Changing a minibinder against a curlin-associated protein

The starting design was an 82-residue minibinder for a curlin-associated protein from Alphaproteobacteria. Its first strand paired with target residues V159 to G163, and its third strand with target D146 to V150. Its two helices lay across a target sheet rich in glycine, valine and isoleucine. All structures and effects on binding described here were estimates from a prediction model, not measurements.

Target sequence: MKRILLATVAVAMFAGLGTANAGNKVVVDQWGTNNGAAAVQQGYHNKIVVKQRGRDNFGRGWQTGYRNKVLIEQAGARNSAMTEQRGDDNLAVTGQQGRNLTANTYQSGYGNIAGTAQIGNGSRATTDQVGVNNTSGIIQVGNGQDAHVVQSGNGNISVVIQGGF

Starting binder sequence: MKEIMIVFTKDGFVEKSGEDAKKQEVRSKGFNSPEDIYEVQKKGYDEFMKRFKKFLTEEQVELVRDVFSSILERLEEKIKKQ

Folding the sequences together gives this model.
């Protein structure tokens, strides 16, 4: 018999020290047990959305700059998503479904796009983008996958698909 | 299906299997237009669905679709701004 606890987990949210009307937005939607979310926004018109279902998931967005966007969606248990954006117009989207999944995204510069989708158990994805208009997609399915995308410069492209059943 | 890794870049794609598919550091270089970037991202997404959709639940498929929809929508915005 499975028991589902609908408990409100304390959310640590840190607004930047700028004006309260800087147009920054945080949305945290948590369902389940012991999920944690953290958001730090320094600048203007940044957005962080963290959606968590399950237990012991942790999602963090840290933004410095202008019009940066973080979307994190986690389902399952003990999944970790940490995204840091420095600069302008950066987009990071992370989706995790399963257990013990780790996604780390770092973007520095202008207009960088990172997407990470993880399904399964124990996989790790790391994205490191420095520059302008670099775009990366990572899809991992199965167990124990490990991907590290490094992009430096302008207009770089990658899509990494890892799978095993 | 055994472990498989597919990496798409501006020059096409490379596929690895077995232990070589489990861990990979991917570095990319070059300048590409937003249209070129969109095409590569779409090809990667389509190839994923072609190979893996049959092994996934609808919810799992939707997760991947949502992530890549976000990428493609942002790229569409960039294309329109040119």
């Amino acid at each position: 018999m499975k028991r589902i606890l609908l408990a409100t987990v304390a959310v640590a949210m840190f607004a930047g020290l700028g004006t309260a009307n800087a147009g920054n937005k945080v949305v945290v939607d948590q369902w389940g047990t012991n999920n944690g979310a953290a958001a730090v926004q320094q600048g203007y018109h940044n957005k962080i959305v963290v959606k968590q279902r399950g237990r012991d998931n942790f999602g963090r967005g840290w933004q410095t700059g202008y019009r940066n966007k973080v979307l994190i969606e986690q389902a399952g248990a003990r999944n970790s998503a940490m995204t840091e954006q420095r600069g302008d117009d950066n987009l990071a989207v992370t989706g995790q479904q399963g257990r013990n999944l780790t996604a780390n995204t770092y973007q520095s510069g202008y207009g960088n796009i990172a997407g990470t989708a993880q399904i399964g158990n124990g996989s790790r994805a790391t994205t490191d983008q420095v520059g302008v208009n670099n775009t990366s997609g990572i899809i991992q399915v199965g167990n124990g996958q490990d991907a590290h995308v490094v992009q430096s410069g302008n207009g770089n492209i990658s899509v990494v698909i890892q799978g095993g059943f | 299906m055994k472990e498989i890794m597919i990496v798409f870049t501006k020059d096409g794609f490379v596929e690895k299997s077995g232990e070589d598919a489990k861990k990979q550091e991917v570095r990319s270089k070059g300048f590409n237009s937003p249209e070129d970037i969109y095409e590569v991202q779409k090809k990667g997404y389509d190839e994923f669905m072609k190979r893996f959709k049959k092994f996934l639940t609808e919810e799992q498929v939707e997760l991947v679709r949502d992530v890549f929809s976000s990428i493609l929508e942002r790229l569409e915005e960039k294309i329109k701004k040119q």

Each variant was compared with the best design so far, called the parent sequence. Residues belong to the binder unless assigned to the target.

The first variant combined M1F, F31E and I71Y. M1 had made a backbone hydrogen bond with target F165, F31 had rested on target N154, and I71, in the second helix, on target I113 and G115. The variant was predicted to bind far worse and was dropped. No reliable pose emerged, leaving the cause uncertain, although tyrosine may have been too large for the space over the glycine.

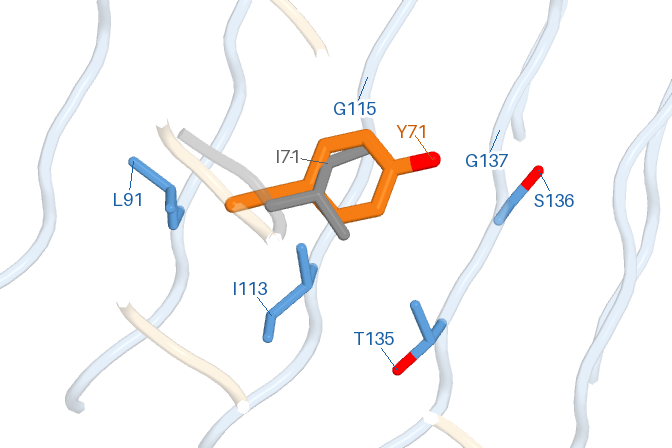
I71Y near target I113 and G115, with the old side chain gray, the new one orange and target residues blue. Only one of the repeated predictions is pictured each time, with dashes for its possible hydrogen bonds; the description keeps to bonds found in a majority of the models.

Next came K29N, F31N and I37Q. The backbone of K29 had bonded to target N156 and F31 had touched target N154, while I37, in the first helix, lay against target T135, G155 and I157. This variant was expected to be a stronger binder and became the parent sequence. Both new asparagines only grazed the target, but Q37 hydrogen-bonded to target T135 and the backbone of target N133 while still packing against target I157. An amide plausibly suited this partly polar patch, though its contribution was not isolated.

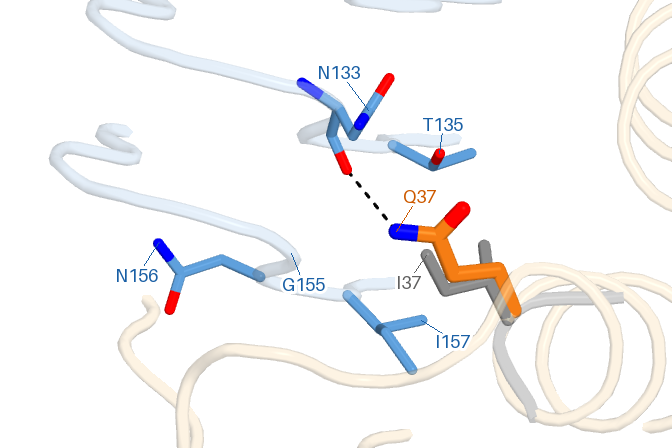
I37Q with target N133, T135 and I157.

E3Y, F8I, Q24E and Q41H were made together. E3 had bonded to target Q145, F8 had covered target V159 and I161, and Q24 had brushed target H148. Q41 had touched target T135 and V159 and bonded to the backbone of target S158. Predicted binding was about the same, and the parent sequence stayed. I8 kept only its backbone pairing, but Y3 lay on target Q145 and G164, E24 paired with target D146 and H148, and H41 added a bond to the backbone of target G137. Gains and losses may have cancelled.

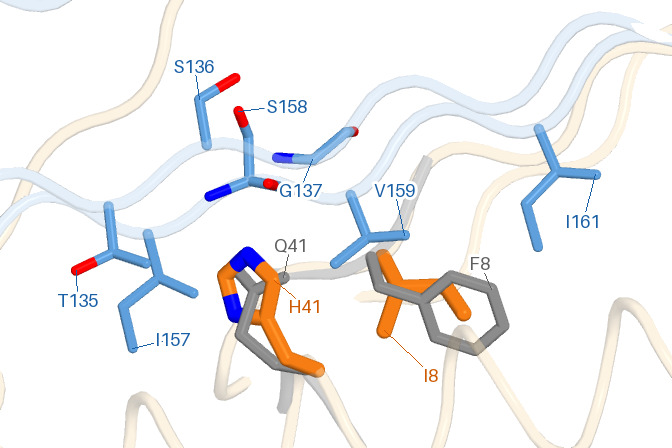
Q41H and F8I near target G137, S158, V159 and I161.

Another variant carried E3Q, Q41R, F48W and I71L. Besides E3, Q41 and I71, with the contacts already described, it replaced the phenylalanine covering target I139, V141 and I161. It was predicted to bind far worse and was discarded. Q3 and W48 kept their partners, R41 bonded to the backbone of target S136, and L71 spread onto target L91, V93 and A114. However, V67 lost target T116 and A117, and F68 lost target G137. The bulkier or differently branched side chains may have lifted the second helix off the sheet.

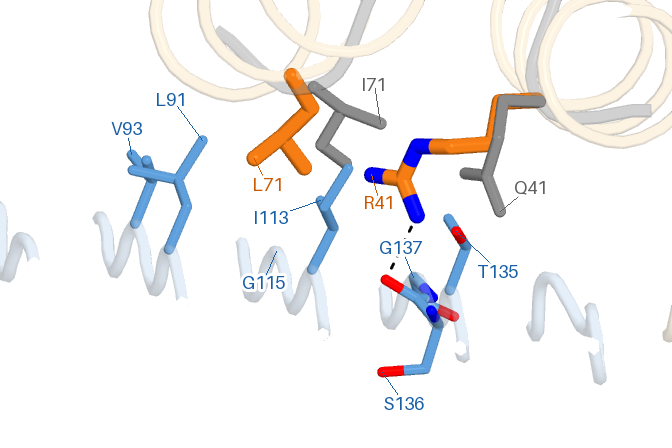
Q41R and I71L with target L91, V93, I113 and S136.

I4L, I6W, Q24I and K78Y followed. I4 and I6 had paired through their backbones with target G163 and I161, Q24 had grazed target H148, and K78 had bonded to target N133 and the backbone of target G111. No clear difference in binding was predicted, so none was kept. The strand pairing survived, W6 packed against target I161 and I24 against target A147, while Y78 lost the lysine's bonds. Backbone pairing can accommodate varied side chains, which probably explained part of this tolerance.

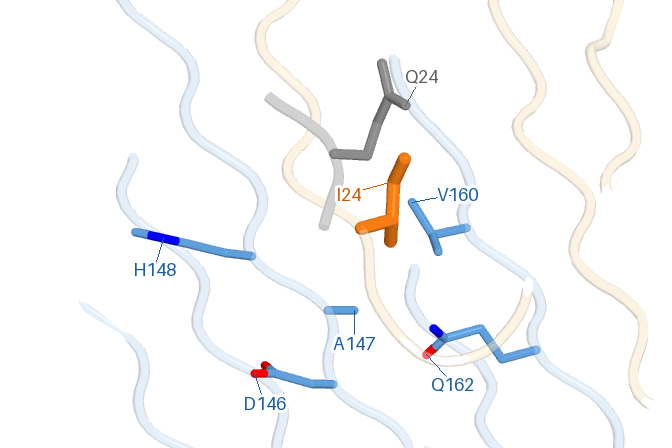
Q24I beside target D146, A147 and H148.

K22R, R74N and L75R altered a loop and the second helix. K22 had lightly touched target D146 and Q162. R74 had lain on target L91 and I113 and bonded to the backbone of target D89, and L75 had also met target I113. A much weaker binder was expected, and the changes were rejected. R22 made backbone bonds to the lysine's neighbours, N74 kept only the packing, and R75 bonded to target T135, while Q41 and K78 lost hydrogen bonds. Placing a charge against the hydrophobic target I113 was one possible cost.

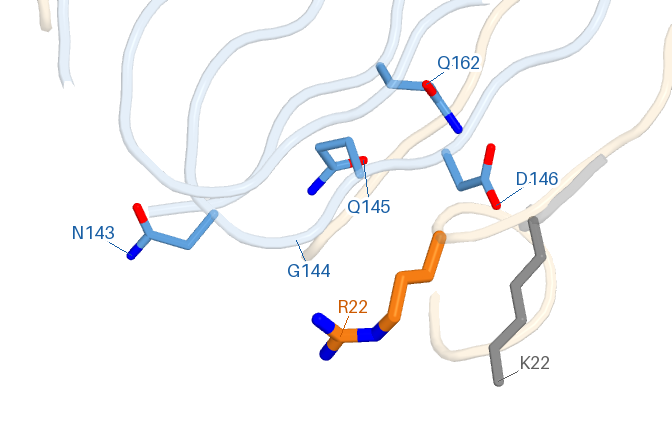
K22R with target D146 and Q162.

V7I and S70H changed a valine that skimmed target V159 and V160 and a serine resting on target V93. The prediction for binding hardly moved, and the parent sequence was retained. I7 remained marginal, while H70 touched both target V93 and target L71. Position 70 apparently had room for a ring but little use for one.

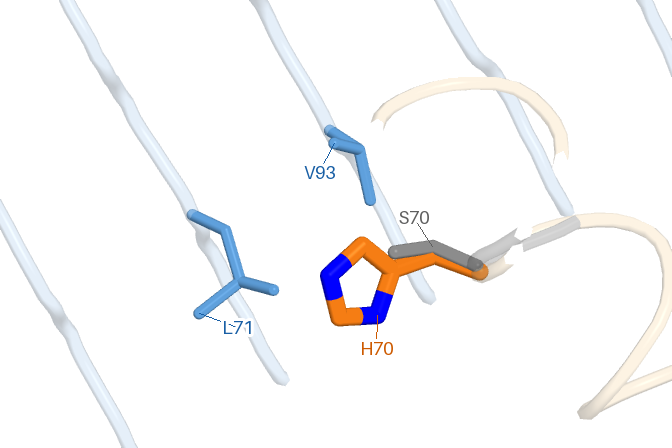
S70H with target L71 and V93.

Q37E, I71Q and R74K replaced the amide bonded to target N133 and T135, the isoleucine over target I113 and G115, and the arginine reaching target D89. This combination was predicted to bind far worse and was abandoned. E37 and K74 scarcely reached the target, and Q71 had no stable contact. Glutamate cannot donate a hydrogen bond to a backbone carbonyl, and glutamine is a poor match for a nonpolar surface, so either could have contributed.

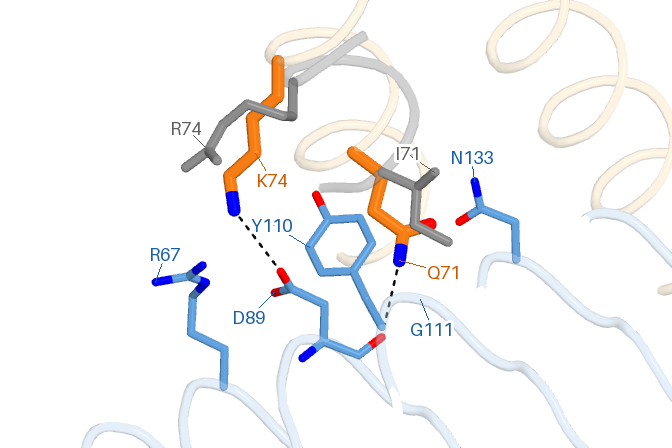
I71Q and R74K near target D89, G111 and N133, with the old binder laid onto the new pose.

Y45E and Q60E involved a tyrosine with no lasting target contact and a glutamine lying against target I119. Expected binding strength was essentially unchanged, and neither was adopted. E45 still made no lasting contact, and E60 still met target I119, presumably through the carbon stem that glutamate shares with glutamine.

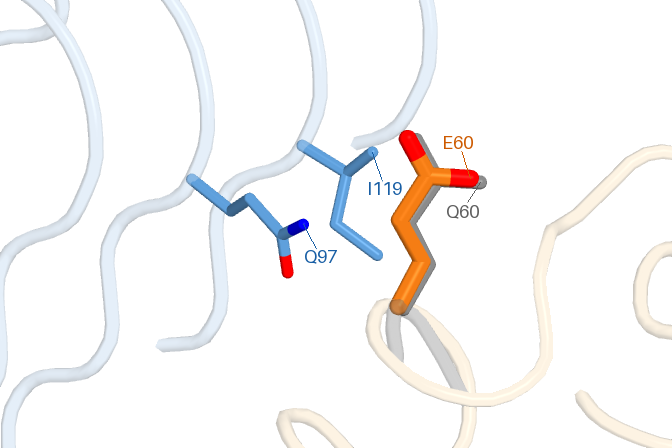
Q60E near target Q97 and I119.

Q41M and R74E replaced the side chains bonded to the backbones of target S158 and D89, respectively. The variant was predicted to bind about as well as the parent sequence, which stayed in place. M41 packed against target G137 and V159, E74 kept target L91 and I113, and Q37 gained bonds to the target backbone. Neither original hydrogen bond seemed essential, and even a charge reversal at 74 was tolerated in this setting.

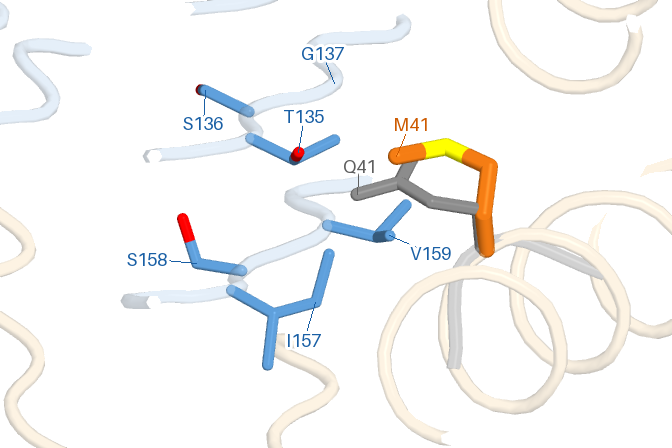
Q41M with target G137, S158 and V159.

M5A and I6L lay in the first strand, where M5 had covered target V160 and Q162 and I6 had paired with target I161. Binding was predicted to improve, and both changes were carried forward. L6 added side-chain packing against target I161. A5 made little contact, but Q24 now lay on target V160 and Q162, perhaps using space the methionine had vacated. Since W6 had also reached target I161 without an overall gain, that contact alone was an incomplete explanation.

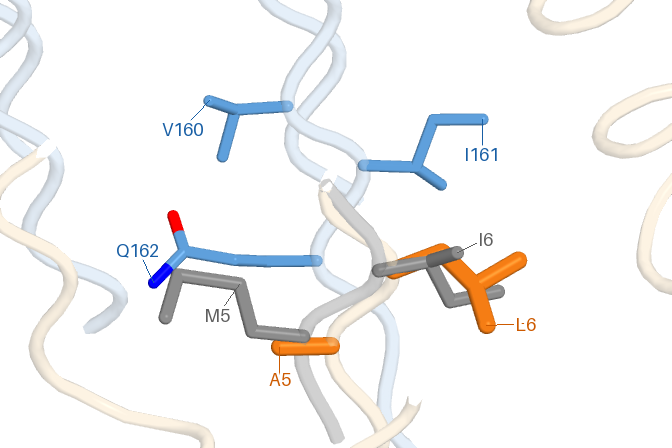
I6L and M5A with target V160, I161 and Q162.

I4T, L6I and V40F were then introduced. I4 had paired with target G163, L6 had paired with and packed against target I161, and V40 had touched target I157. The result was expected to be a weaker binder and was set aside. Backbone pairing persisted and F40 still met target I157, but I6 lost the side-chain contact and M1 left target F165. This was consistent with leucine fitting position 6 better than isoleucine, without proving it.

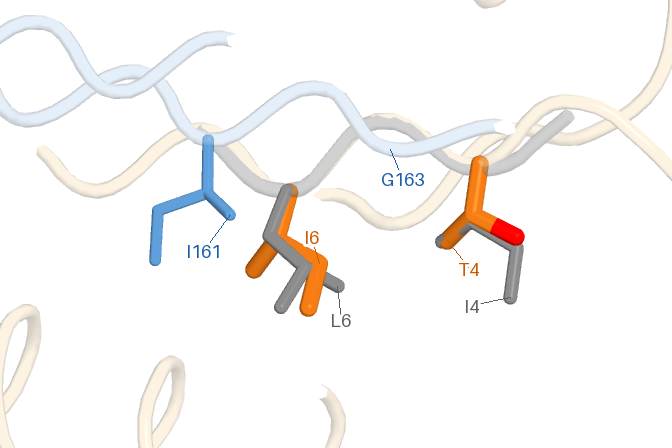
L6I and I4T with target I161 and G163.

S28T, N29H, Q41V and Q60E came together. S28 had bonded to target Q151 and the backbone of target I157, and N29 had skimmed target G155 to I157. Q41 had touched target T135 and bonded to the backbone of target S158, and Q60 had rested on target I119. The variant was predicted to bind better and became the parent sequence. T28 paired with the backbone of target V150 and both bonded to and packed against target N156, which the backbone of H29 also engaged. V41 made only light contact, and E60 kept target I119. A better anchored end to the third strand was a plausible reason.

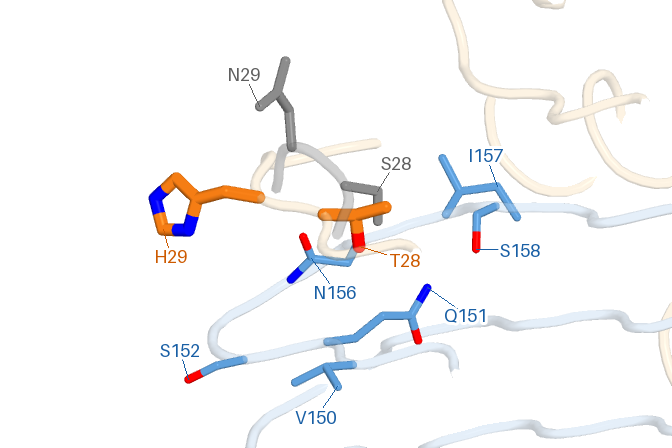
S28T and N29H with target V150, Q151 and N156.

Q24D, H29N and V64I followed. Q24 had paired with target D146 and H148 and lain on target Q162, H29 had made its backbone bond to target N156, and V64 had touched target I139. Weaker binding was predicted, so the parent sequence stood. The backbone bonds at 24 and 29 remained and I64 also reached target I119, but D24 lost target Q162 and T28 lost target N156. Aspartate is short and a poor strand former, which may have mattered.

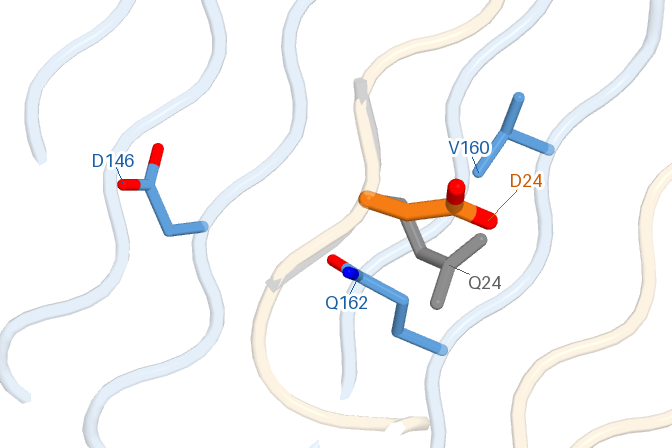
Q24D with target D146, V160 and Q162.

H29N was also combined with G44A and Y45E. H29 had bonded to target N156, G44 had just reached target V159 and I161, and Y45 had lacked a stable contact. This variant was expected to bind much like the parent sequence and was not kept. N29 preserved the backbone bond, suggesting that histidine itself was dispensable. A44 packed against target V159, but F68 lost that residue and target G137, so the added methyl group may merely have traded one contact for others.

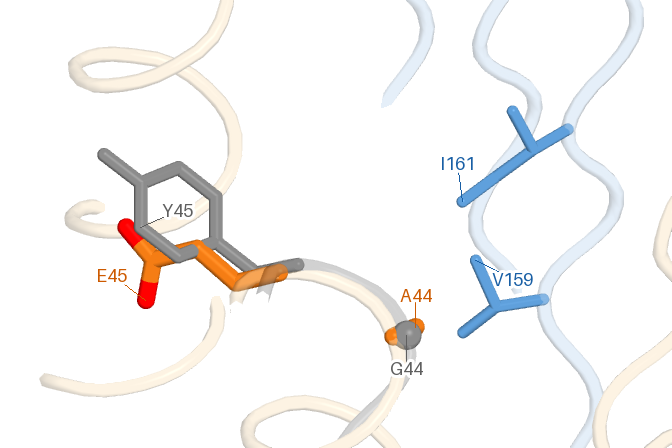
G44A and Y45E with target V159 and I161.

Another set comprised I4H, R27Y, N32V and Q37Y. I4 had paired with target G163 and R27 had lain on target V150. N32 had bonded to the backbone of target G155, Q37 had bonded to target N133 and T135, and both had touched target I157. Predicted binding fell sharply, and the set was rejected. H4 added contact with target F165, Y27 kept target V150, and Y37 bonded to the backbones of target N133 and G155. Yet V32 lost the asparagine's bonds, and neither V32 nor Y37 packed against target I157. Disturbing this polar network probably outweighed the new contacts.

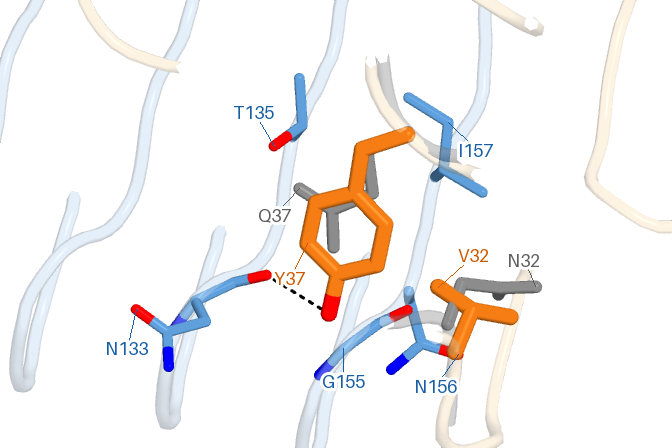
Q37Y and N32V with target N133, T135, G155 and I157.

Q24L, V26G and V67H replaced the glutamine on target Q162, a strand valine on target V160, and a helix valine over target V93 and G115 to A117. A far weaker binder was expected, and none of the changes was retained. L24 kept its contacts, whereas G26 kept only backbone pairing. H67 met target V93 and T94 instead of lying over the glycine, and F68 lost target G137. Glycine may have loosened the strand, and histidine may have been too bulky beneath the helix.

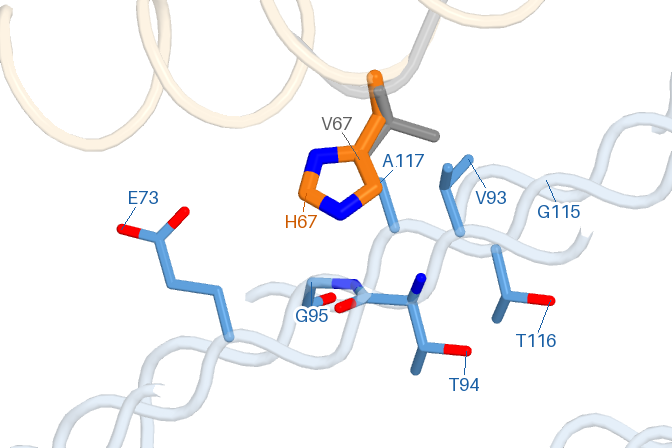
V67H with target V93, T94, G115 and A117.

The best design overall therefore carried M5A, I6L, S28T, K29H, F31N, I37Q, Q41V and Q60E. It was predicted to bind far better than the starting design, with a confidently modelled interface.

Final binder sequence: MKEIALVFTKDGFVEKSGEDAKKQEVRTHGNNSPEDQYEVVKKGYDEFMKRFKKFLTEEEVELVRDVFSSILERLEEKIKKQ

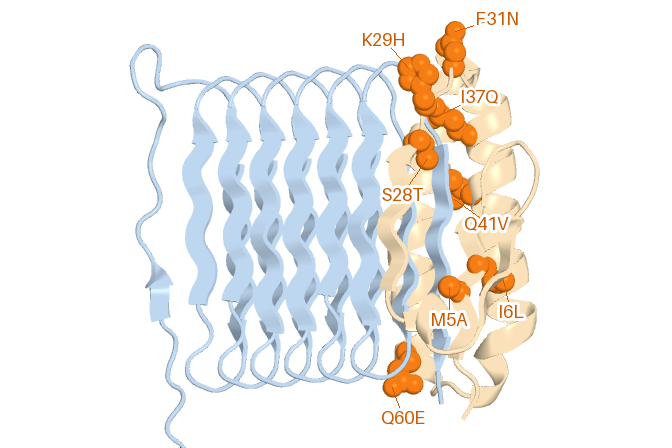
The final complex, with the target pale blue, the binder pale orange and side chains that differ from the start as orange spheres.

For this target, the predictions favored backbone pairing through binder positions 4, 6 and 8 and through 24, 26 and 28, with leucine at 6 beside a small residue at 5, glutamine at 24 and valine at 26. Near the target's asparagine-rich loops, they favored neutral hydrogen-bonding side chains: T28, N32 and Q37. Over the sheet, the best design kept F48, F52 and F68 on hydrophobic target residues, and the compact V67 and I71 over target G115. Positions 45, 60 and 70 appeared more forgiving, as did 41 with neutral side chains.

The predictions argued against replacing I71 or Q37, enlarging V67, charging position 75, and placing aspartate at 24 or glycine at 26. Because changes always came in groups, these preferences remained inferences about individual positions.